User: The target is rat serine protease inhibitor Kazal-type 13.

Target sequence: ALIRSHTFSNWPKPPCKMYYPIDPDYEANCPDVIALVCATNGLNYKNECFFCIDRWEFGPHIEFVKYGKCE

Starting antibody Fv: VH: EVQLVESGGGLVQPGRSLRLSCTASGFTFRKYKMSWVRQAPGKGLEWVAEIFRFRKRLHTEYAESVKGRFTISRDDSKSIVYLQMNSLRTEDTALYYCTREKYVPGENGFTNDPLMDVWGKGTTVTVSS VL: DIQMTQSPSSVSASVGDRVTITCRASQSVGKYLNWYQQKPGKAPKLLIYAASSLQSGVPSRFSGSGSGTDFTLTISSLQPEDFASYFCQQVYDDKDTFGGGTKVEME

Predicted starting complex, target first:
């Protein structure tokens, strides 16, 4: 197994607490900006907002892997 | 008046269990993230666990020191948050506070910064032989 | 976990003094840092959120500054009711952490 480079390792993981909805019953509107986040479920999220919302909706097993596209 | 009242603390032997309760009043409880924070005698504050509702799911998070032993839960119909503490250790001895996270309005219906704006008086848990 | 290092652990001061307390995070927490005051025998009380925003009802002699890893709480002119312990809290990570606290005591 390869020992991965830490080239992007100093970028902070998404601050999901910043994306906590004020009203949990409301549909949250994430920014329409492409800044890919790769998660452990194999999905490429458009940005960290979409990642955080999905993590809260479907469970804590969805974890941050890296910024950028999954391989 | 916004209030949080903790109960259920006491003296127990190591290895035993306790269930703490926090009764909330004066606000729309189901919309708020709730947390437990503890403070050992003469020591600082330690975040223990949090719980919030997102759509149909209850989301929880735990400090590593309690994960697997403590379970946070809530009953939105009664405005109560619970902390089930199993396999208690002497290092769990502390005053346990219930806290409420205030919503700071941000863009697109999100909070910009979580903060604990309401604290109860705490309930004391002593784990001793 | 993100470690929060608070200094000094205690400070002796007199009414009217300027008191500065620092908090350092082991990694960047942006502006997601809160400050709390705790008087003996009482629950903590929120003073500052988002590094520098003053909570409603908190006197203007309290101010916060910093971002990233280094944060400061300043009391511009210490009052008798300000003798207390102060804690920082990072709220960036999924798991919160508090600093170890700073006790401000009467000289």
């Amino acid at each position: 197994a390869l020992i991965r480079s830490h080239t992007f390792s100093n970028w902070p993981k998404p601050p999901c607490k910043m994306y906590y909805p004020i009203d949990p019953d409301y549909e949250a509107n994430c920014p329409d900006v492409i800044a890919l986040v790769c998660a452990t479920n194999g999905l490429n999220y458009k940005n960290e907002c979409f990642f955080c919302i999905d993590r809260w909706e479907f469970g804590p097993h969805i974890e941050f892997v890296k910024y950028g596209k999954c391989e | 008046e916004v209030q949080l009242v903790e109960s259920g603390g006491g003296l127990v032997q190591p290895g035993r269990s306790l269930r703490l309760s926090c009764t909330a009043s004066g606000f729309t409880f189901r919309k708020y993230k709730m947390s437990w924070v503890r403070q050992a005698p003469g020591k600082g504050l330690e975040w223990v666990a949090e719980i919030f509702r997102f759509r149909k799911r209850l989301h929880t998070e735990y400090a590593e020191s309690v994960k697997g032993r403590f379970t946070i839960s809530r009953d939105d119909s009664k405005s109560i948050v619970y902390l089930q503490m199993n396999s208690l250790r002497t290092e769990d001895t502390a005053l346990y506070y219930c806290t409420r996270e205030k919503y700071v309005p941000g863009e697109n219906g999100f909070t910009n910064d979580p903060l604990m704006d309401v604290w109860g008086k705490g309930t004391t848990v002593t784990v001793s032989s | 976990d993100i470690q929060m290092t608070q200094s000094p652990s205690s400070v002796s001061a007199s009414v009217g003094d300027r008191v500065t307390i620092t908090c350092r995070a082991s990694q960047s927490v942006g502006k997601y840092l809160n400050w709390y005051q705790q008087k003996p025998g009482k629950a903590p009380k929120l003073l500052i959120y988002a590094a520098s925003s003053l909570q409603s009802g908190v006197p203007s002699r309290f101010s916060g500054s910093g971002s990233g890893t280094d944060f400061t709480l300043t009391i511009s002119s210490l009052q008798p009711e300000d003798f207390a312990s102060y804690f920082c809290q990072q709220v960036y990570d999924d798991k919160d952490t508090f600093g170890g606290g700073t006790k401000v005591e009467m000289e």

Model: Every structure and binding effect here is a model's prediction; nothing is measured.

User: Take H:Lys31→Phe, numbering each chain sequentially, with H: and L: for the binder's heavy and light chains and no prefix for the target. The lysine forms a salt bridge with Asp23 and rests against Pro24. How does this replacement change affinity?

Model: It probably lowers predicted affinity. The variant cannot be placed reliably on the target, but losing a positive charge beside Asp23 is a plausible cause.

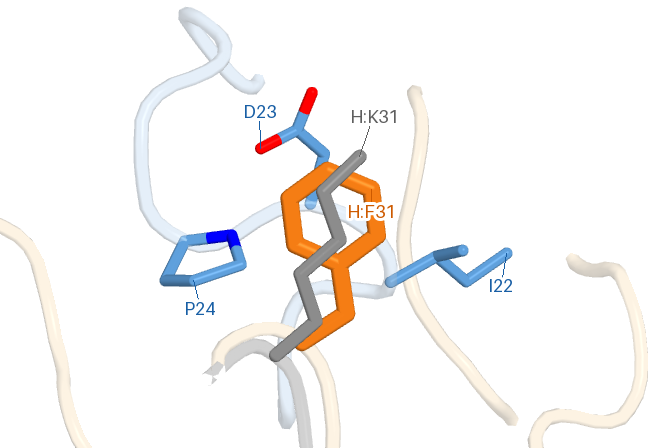
H:Lys31→Phe, with the old side chain gray, the new one orange, and target Ile22, Asp23 and Pro24 blue. Here and below, any dashes link polar atoms that lie close in one sampled model; the description keeps to bonds found in a majority of the models.

User: H:Lys31→Asp changes that same lysine, and H:Phe54→Tyr changes a CDR-H2 ring touching Pro21, Ile53, Trp56 and Glu57. Claim: this double variant and the parent bind about equally. True or false?

Model: False; it is predicted to bind worse. Its contacts are uncertain. Aspartate may repel Asp23, though the two effects cannot be separated.

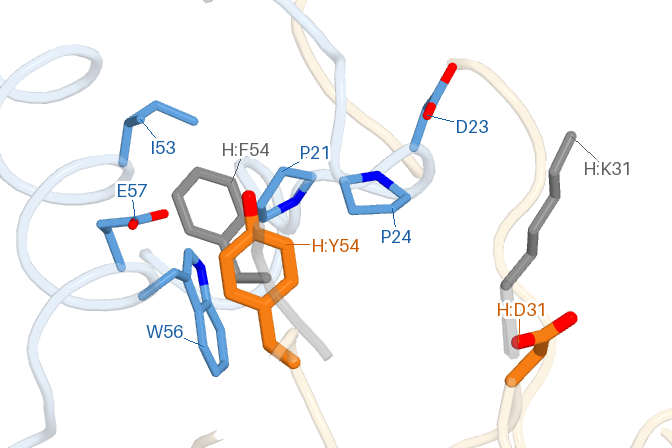
H:Lys31→Asp and H:Phe54→Tyr with Pro21, Asp23 and Trp56.

User: H:Phe52 touches Tyr20 and Trp56, and H:Tyr103 in CDR-H3 also meets Tyr20. Is the variant with H:Phe52→Gly and H:Tyr103→Phe a stronger binder than the parent?

Model: No, it is predicted to be weaker. No dependable structure emerges, but glycine removes an aromatic ring and may loosen CDR-H2.

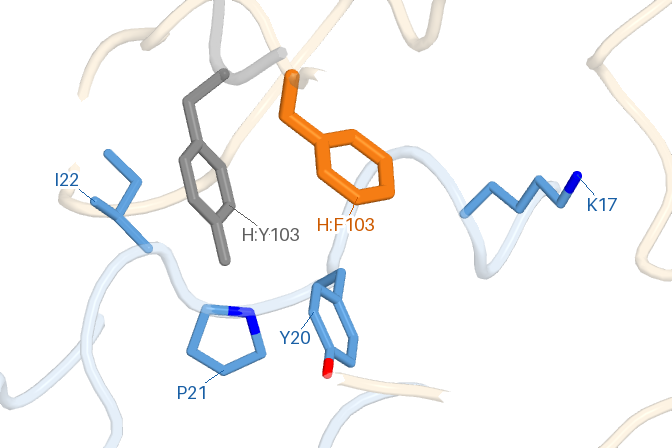
H:Tyr103→Phe near Lys17, Tyr20 and Ile22.

User: Does H:Tyr103→Phe alone, at that Tyr20 contact, compromise binding?

Model: No, it is a predicted improvement and becomes the parent. Phenylalanine still meets Tyr20, and H:Thr111 gains contact with Tyr19. Shedding the hydroxyl may ease packing in this setting. The previous loss therefore points to H:Phe52→Gly.

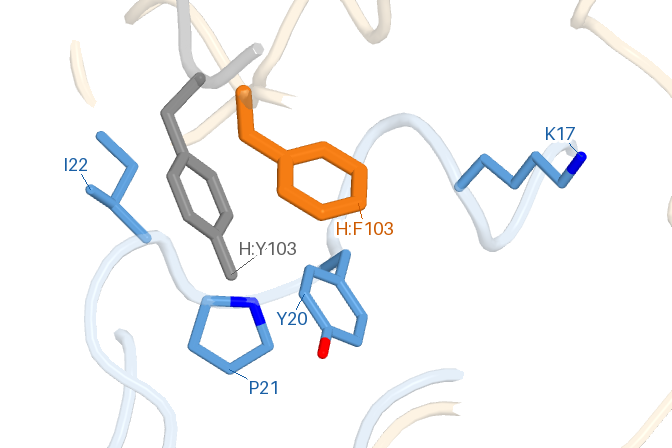
H:Tyr103→Phe beside Tyr20, Pro21 and Ile22.

User: H:Phe54 now touches Pro21, Trp56 and Glu57, while L:Gly30 in CDR-L1 makes no lasting contact. Would skipping H:Phe54→Tyr with L:Gly30→Tyr mean missing a better binder?

Model: Yes, it is predicted to bind better, and both replacements join the parent. H:Tyr54 keeps those neighbours, reaches Ile53 and hydrogen-bonds to the Ala28 backbone. L:Tyr30 grazes Arg4 and Trp11. The new hydrogen bond plausibly helps, but either replacement could contribute.

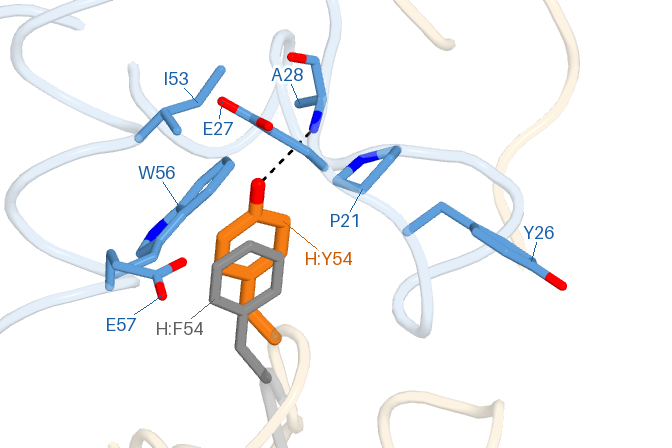
H:Phe54→Tyr among Pro21, Ala28, Ile53 and Trp56.

User: Quick question: do H:Tyr54→Phe, at that Ala28 bond, and H:Phe103→Tyr, against Tyr20, together improve binding?

Model: No, modelled binding is far worse. H:Phe54 keeps its packing but loses the hydrogen bond, and H:Tyr103 shifts to Ile22. Salt bridges from H:Lys31 and H:Arg53 to Asp25 also disappear. These losses probably add up.

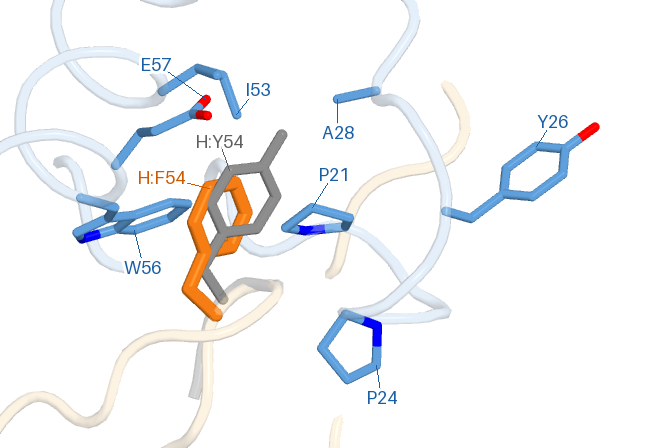
H:Tyr54→Phe with Pro21, Ala28 and Trp56.

User: H:Arg55 pairs with Glu57, lies against Tyr26 and Glu27, and bonds backbone to backbone with Pro24. L:Asp96 in CDR-L3 pairs with Lys17. How does H:Arg55→Phe with L:Asp96→Tyr change affinity?

Model: It lowers predicted affinity sharply. H:Phe55 retains the backbone bond and packing, and L:Tyr96 touches and hydrogen-bonds to Lys17. Both salt bridges are gone, however, and the rings apparently cannot compensate.

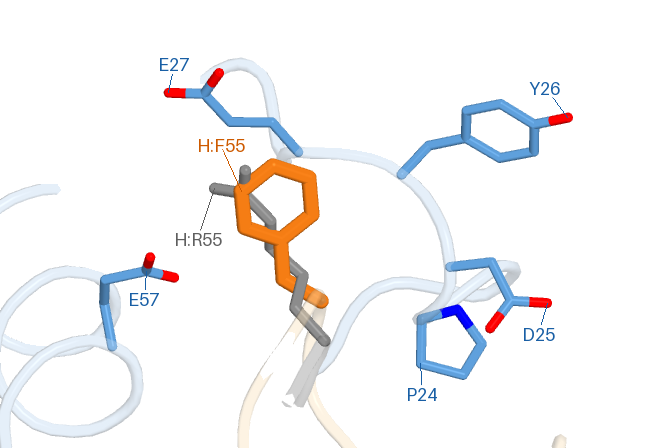
H:Arg55→Phe near Pro24, Tyr26, Glu27 and Glu57.

User: L:Tyr30 only brushes Arg4 and Trp11. Claim: the L:Tyr30→Ser variant and the parent bind about equally. True or false?

Model: True, by prediction, so the parent stays. Serine has no persistent target partner. The ring seems dispensable, hinting that H:Tyr54 matters more in their joint gain.

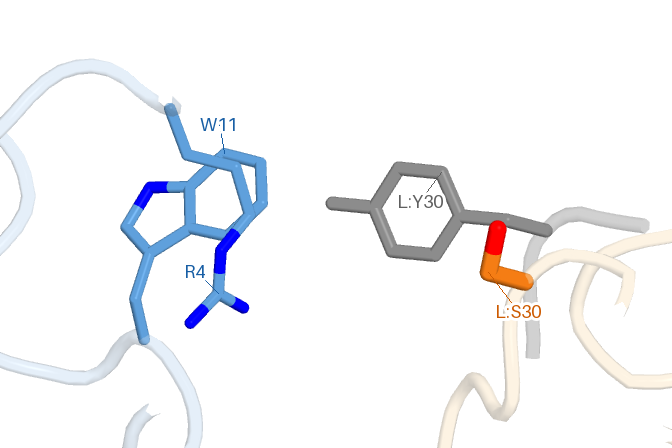
L:Tyr30→Ser with Arg4 and Trp11.

User: At that same glancing contact, does L:Tyr30→Gln give a stronger binder than the parent?

Model: No, it is computed to be weaker. Glutamine just grazes Arg4, and the H:Lys31 bridge to Asp25 disappears. Since serine is tolerated, losing the ring does not explain this, and the cause is unclear.

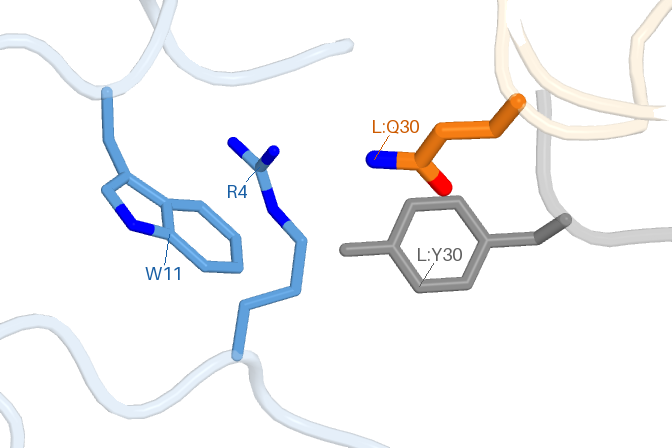
L:Tyr30→Gln with Arg4 and Trp11.

User: H:Phe103 rests on Tyr20, while L:Lys31 has no regular target partner. Does H:Phe103→Tyr with L:Lys31→Ser compromise binding?

Model: No, predicted binding matches the parent, which is retained. H:Tyr103 touches Lys17, Tyr20 and Ile22, and L:Ser31 stays unengaged. Either serine offsets a cost, or phenylalanine's advantage depends on its surroundings.

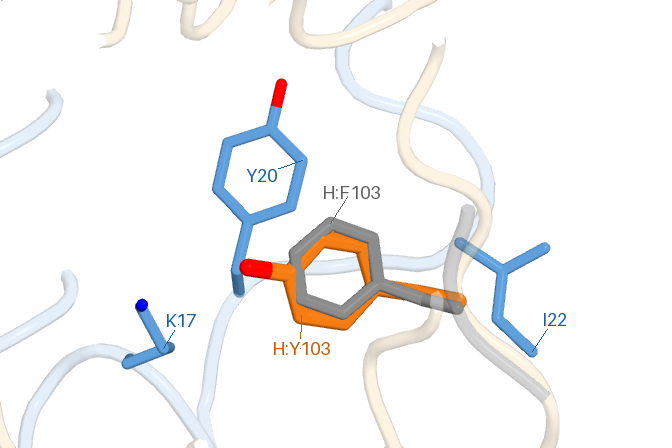
H:Phe103→Tyr beside Lys17, Tyr20 and Ile22.

User: H:Phe52 sits against Tyr20 and Trp56. Would skipping H:Phe52→Arg mean missing a better binder?

Model: No, predicted binding declines. Arginine reaches both rings but brings positive charge near Lys17, which loses its salt bridge with H:Glu50. Repulsion and a poorer fit are likely causes.

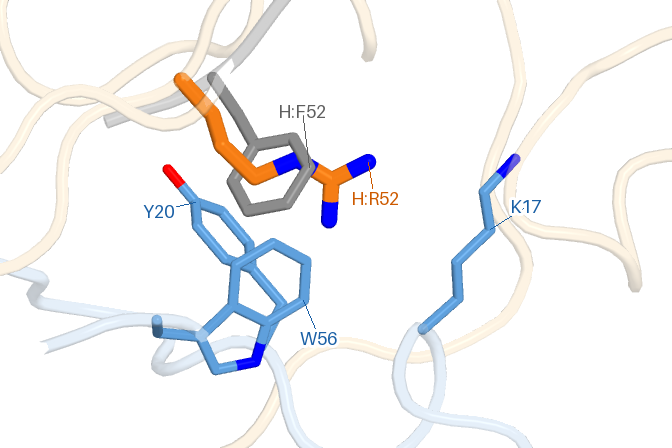
H:Phe52→Arg with Lys17, Tyr20 and Trp56.

User: H:Arg57 touches Phe58 and Gly59, and H:Glu107 in CDR-H3 has no consistent contact. Does H:Arg57→Val with H:Glu107→Pro improve binding?

Model: No, the variant is expected to bind worse. Valine keeps only Phe58, and proline gains no partner. H:Tyr54 loses its Ala28 bond, while H:Arg30 and H:Arg53 lose their bridges to Asp25. Either replacement might be shifting the loops.

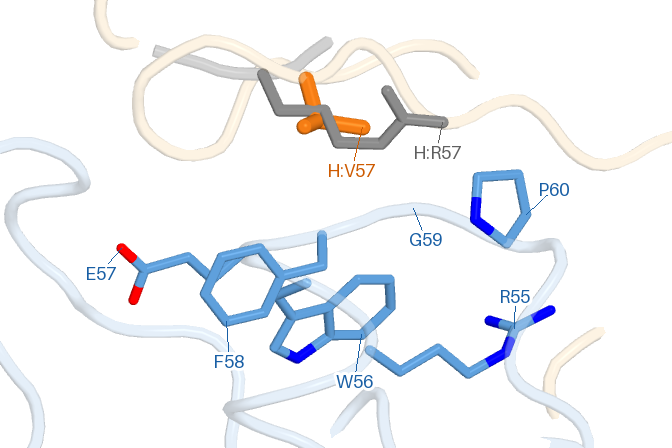
H:Arg57→Val near Phe58, Gly59 and Pro60.

User: L:Asp96 forms a salt bridge with Lys17. How does L:Asp96→Ala change affinity?

Model: It probably lowers it, according to the model. Alanine hardly reaches Lys17, and the L:Asp93 backbone bond to that lysine also goes. A small neutral side chain likely offers too little in exchange for the charge pair.

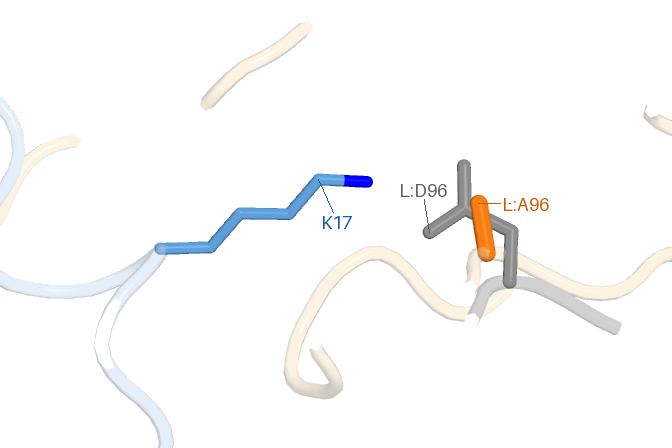
L:Asp96→Ala beside Lys17.

User: H:Tyr54 bonds to Ala28, and H:Phe110 in CDR-H3 touches Leu2, Asn29, Cys30 and Pro31. Claim: H:Tyr54→Phe with H:Phe110→Tyr leaves binding about equal. True or false?

Model: False; computed binding is worse. H:Phe54 keeps its packing without the bond, and H:Tyr110 touches only Pro31. This again suggests a useful hydroxyl on H:Tyr54, without isolating it.

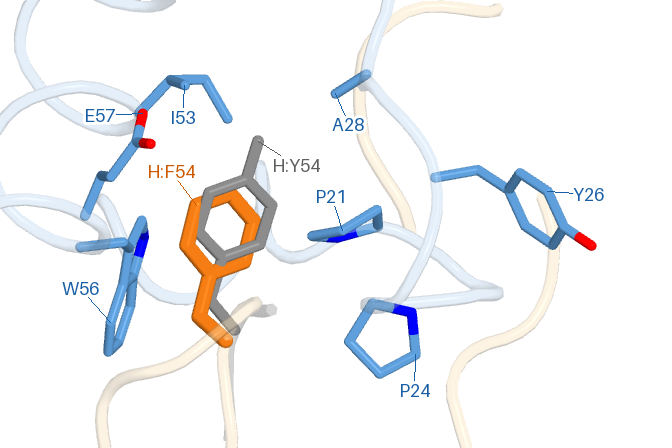
H:Tyr54→Phe among Pro21, Ala28, Ile53 and Glu57.

User: L:Asp93 in CDR-L3 hydrogen-bonds through its backbone to Lys17. Is the L:Asp93→Ser variant a stronger binder than the parent?

Model: Yes, it is predicted to be stronger and becomes the parent. Serine only skims Lys17, while H:Phe103 gains contact with that lysine. A smaller, neutral residue may let the loops settle better, though the contacts do not clearly explain the gain.

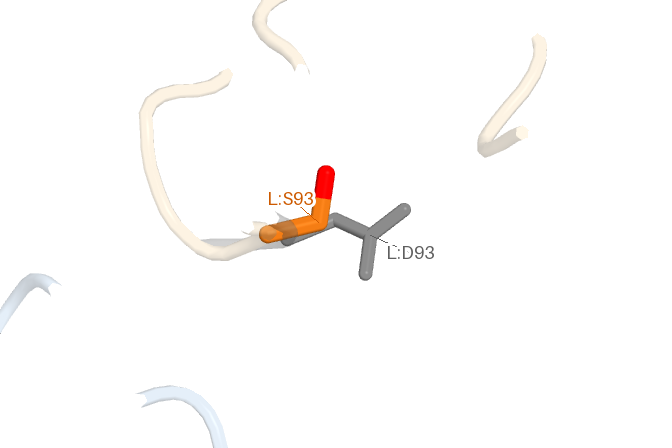
L:Asp93→Ser, with no target residue near enough to draw.

User: H:Lys33 in CDR-H1 sits near the like-charged Lys17, and H:Phe110 now touches Ala1, Cys30 and Pro31. Does H:Lys33→Met with H:Phe110→Tyr compromise binding?

Model: No, modelled binding matches the parent, and neither is carried forward. Methionine lies against Lys17 and Tyr20, while tyrosine meets Tyr19, Cys30 and Pro31. Relief of repulsion may offset a cost from tyrosine, or both may be neutral.

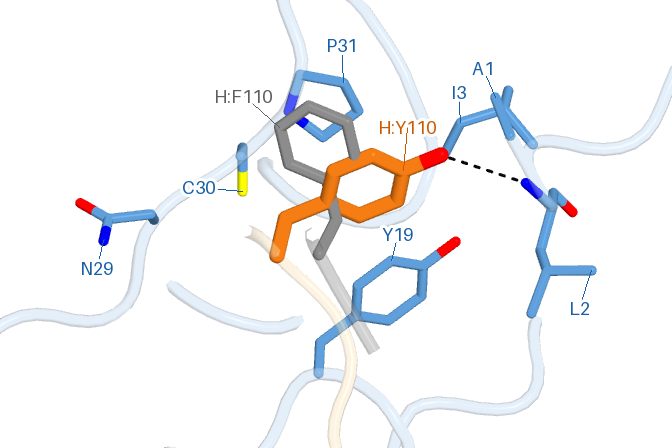
H:Phe110→Tyr near Ala1, Tyr19, Cys30 and Pro31.

User: H:Phe52 still contacts Tyr20 and Trp56. Would leaving out H:Phe52→Ile mean missing a better binder?

Model: No, predicted binding falls. Isoleucine touches both residues, but H:His59 loses its hydrogen bond to the Trp56 backbone, and H:Phe103 leaves Lys17. Hydrophobicity alone seems insufficient; a flat ring probably fits these aromatic neighbours better.

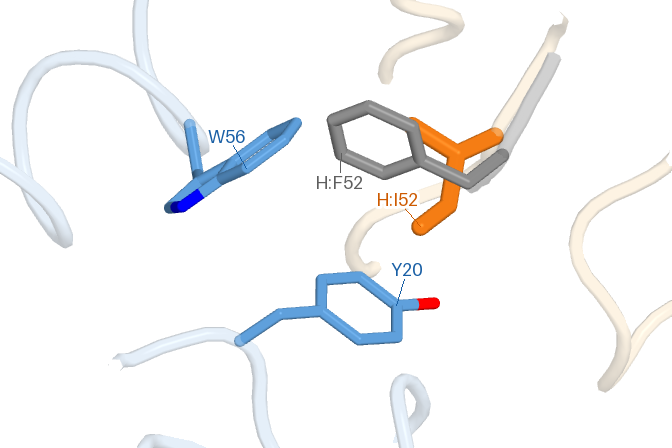
H:Phe52→Ile with Tyr20 and Trp56.

User: H:Pro114 in CDR-H3 touches Lys17, the salt-bridge partner of L:Asp96. Does H:Pro114→Ile with L:Asp96→Trp improve binding?

Model: No, predicted binding stays about the same, and the parent stands. Both new side chains press against Lys17, which is no longer close to H:Lys33. Packing and reduced repulsion may make up for the lost bridge.

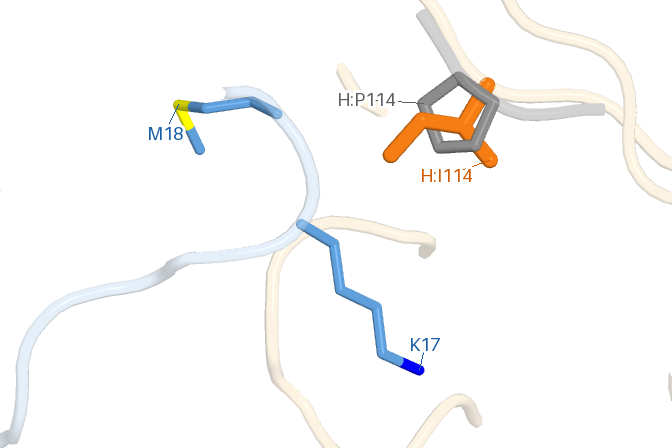
H:Pro114→Ile beside Lys17 and Met18.

User: How does affinity change when H:Phe52→Ile, against Tyr20 and Trp56, is combined with L:Asp96→Trp, at the Lys17 bridge?

Model: It is predicted to drop steeply. Isoleucine keeps both neighbours and tryptophan lies against Lys17, but the bridge is lost, and H:Tyr54 loses its Ala28 bond and Ile53 contact. The decline exceeds that of isoleucine alone, suggesting tryptophan is costly in this setting.

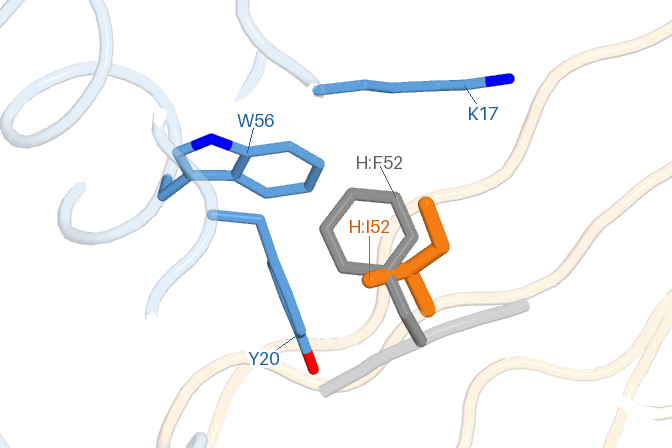
H:Phe52→Ile near Lys17, Tyr20 and Trp56.

User: Which design is best overall?

Model: The one carrying H:Phe54→Tyr, H:Tyr103→Phe, L:Gly30→Tyr and L:Asp93→Ser. It is predicted to bind far better than the starting design, with moderate confidence in its interface.

Final sequence: VH: EVQLVESGGGLVQPGRSLRLSCTASGFTFRKYKMSWVRQAPGKGLEWVAEIFRYRKRLHTEYAESVKGRFTISRDDSKSIVYLQMNSLRTEDTALYYCTREKFVPGENGFTNDPLMDVWGKGTTVTVSS VL: DIQMTQSPSSVSASVGDRVTITCRASQSVYKYLNWYQQKPGKAPKLLIYAASSLQSGVPSRFSGSGSGTDFTLTISSLQPEDFASYFCQQVYSDKDTFGGGTKVEME

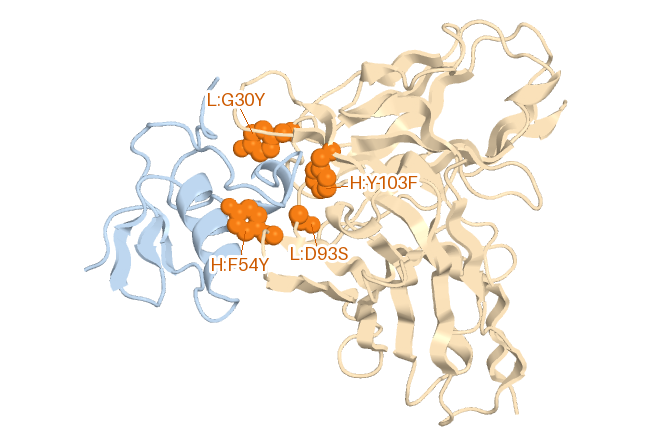
The final complex, with the target pale blue, the binder pale orange, and side chains that differ from the start as orange spheres.

User: What does this target want from a binder?

Model: The predictions favor an aromatic core against Tyr20, Pro21 and Trp56. H:Phe52 does better than arginine or isoleucine, and apparently glycine. H:Tyr54 combines packing with a bond to the Ala28 backbone, though it is never changed alone. H:Phe103 helps, but tyrosine is tolerated in one combination.

Around that core, they favor complementary charges: H:Lys31 facing Asp23 and Asp25, H:Arg55 facing Glu57, and H:Glu50 and L:Asp96 facing Lys17. Not every nearby acid helps, since L:Ser93 beats aspartate. At the edge, L:Tyr30 can give way to serine, but glutamine fares worse.

They disfavor removing the ring of H:Phe52, adding positive charge beside Lys17, and giving up salt bridges. Among the replacements of L:Asp96, only tryptophan paired with H:Ile114 maintains predicted binding.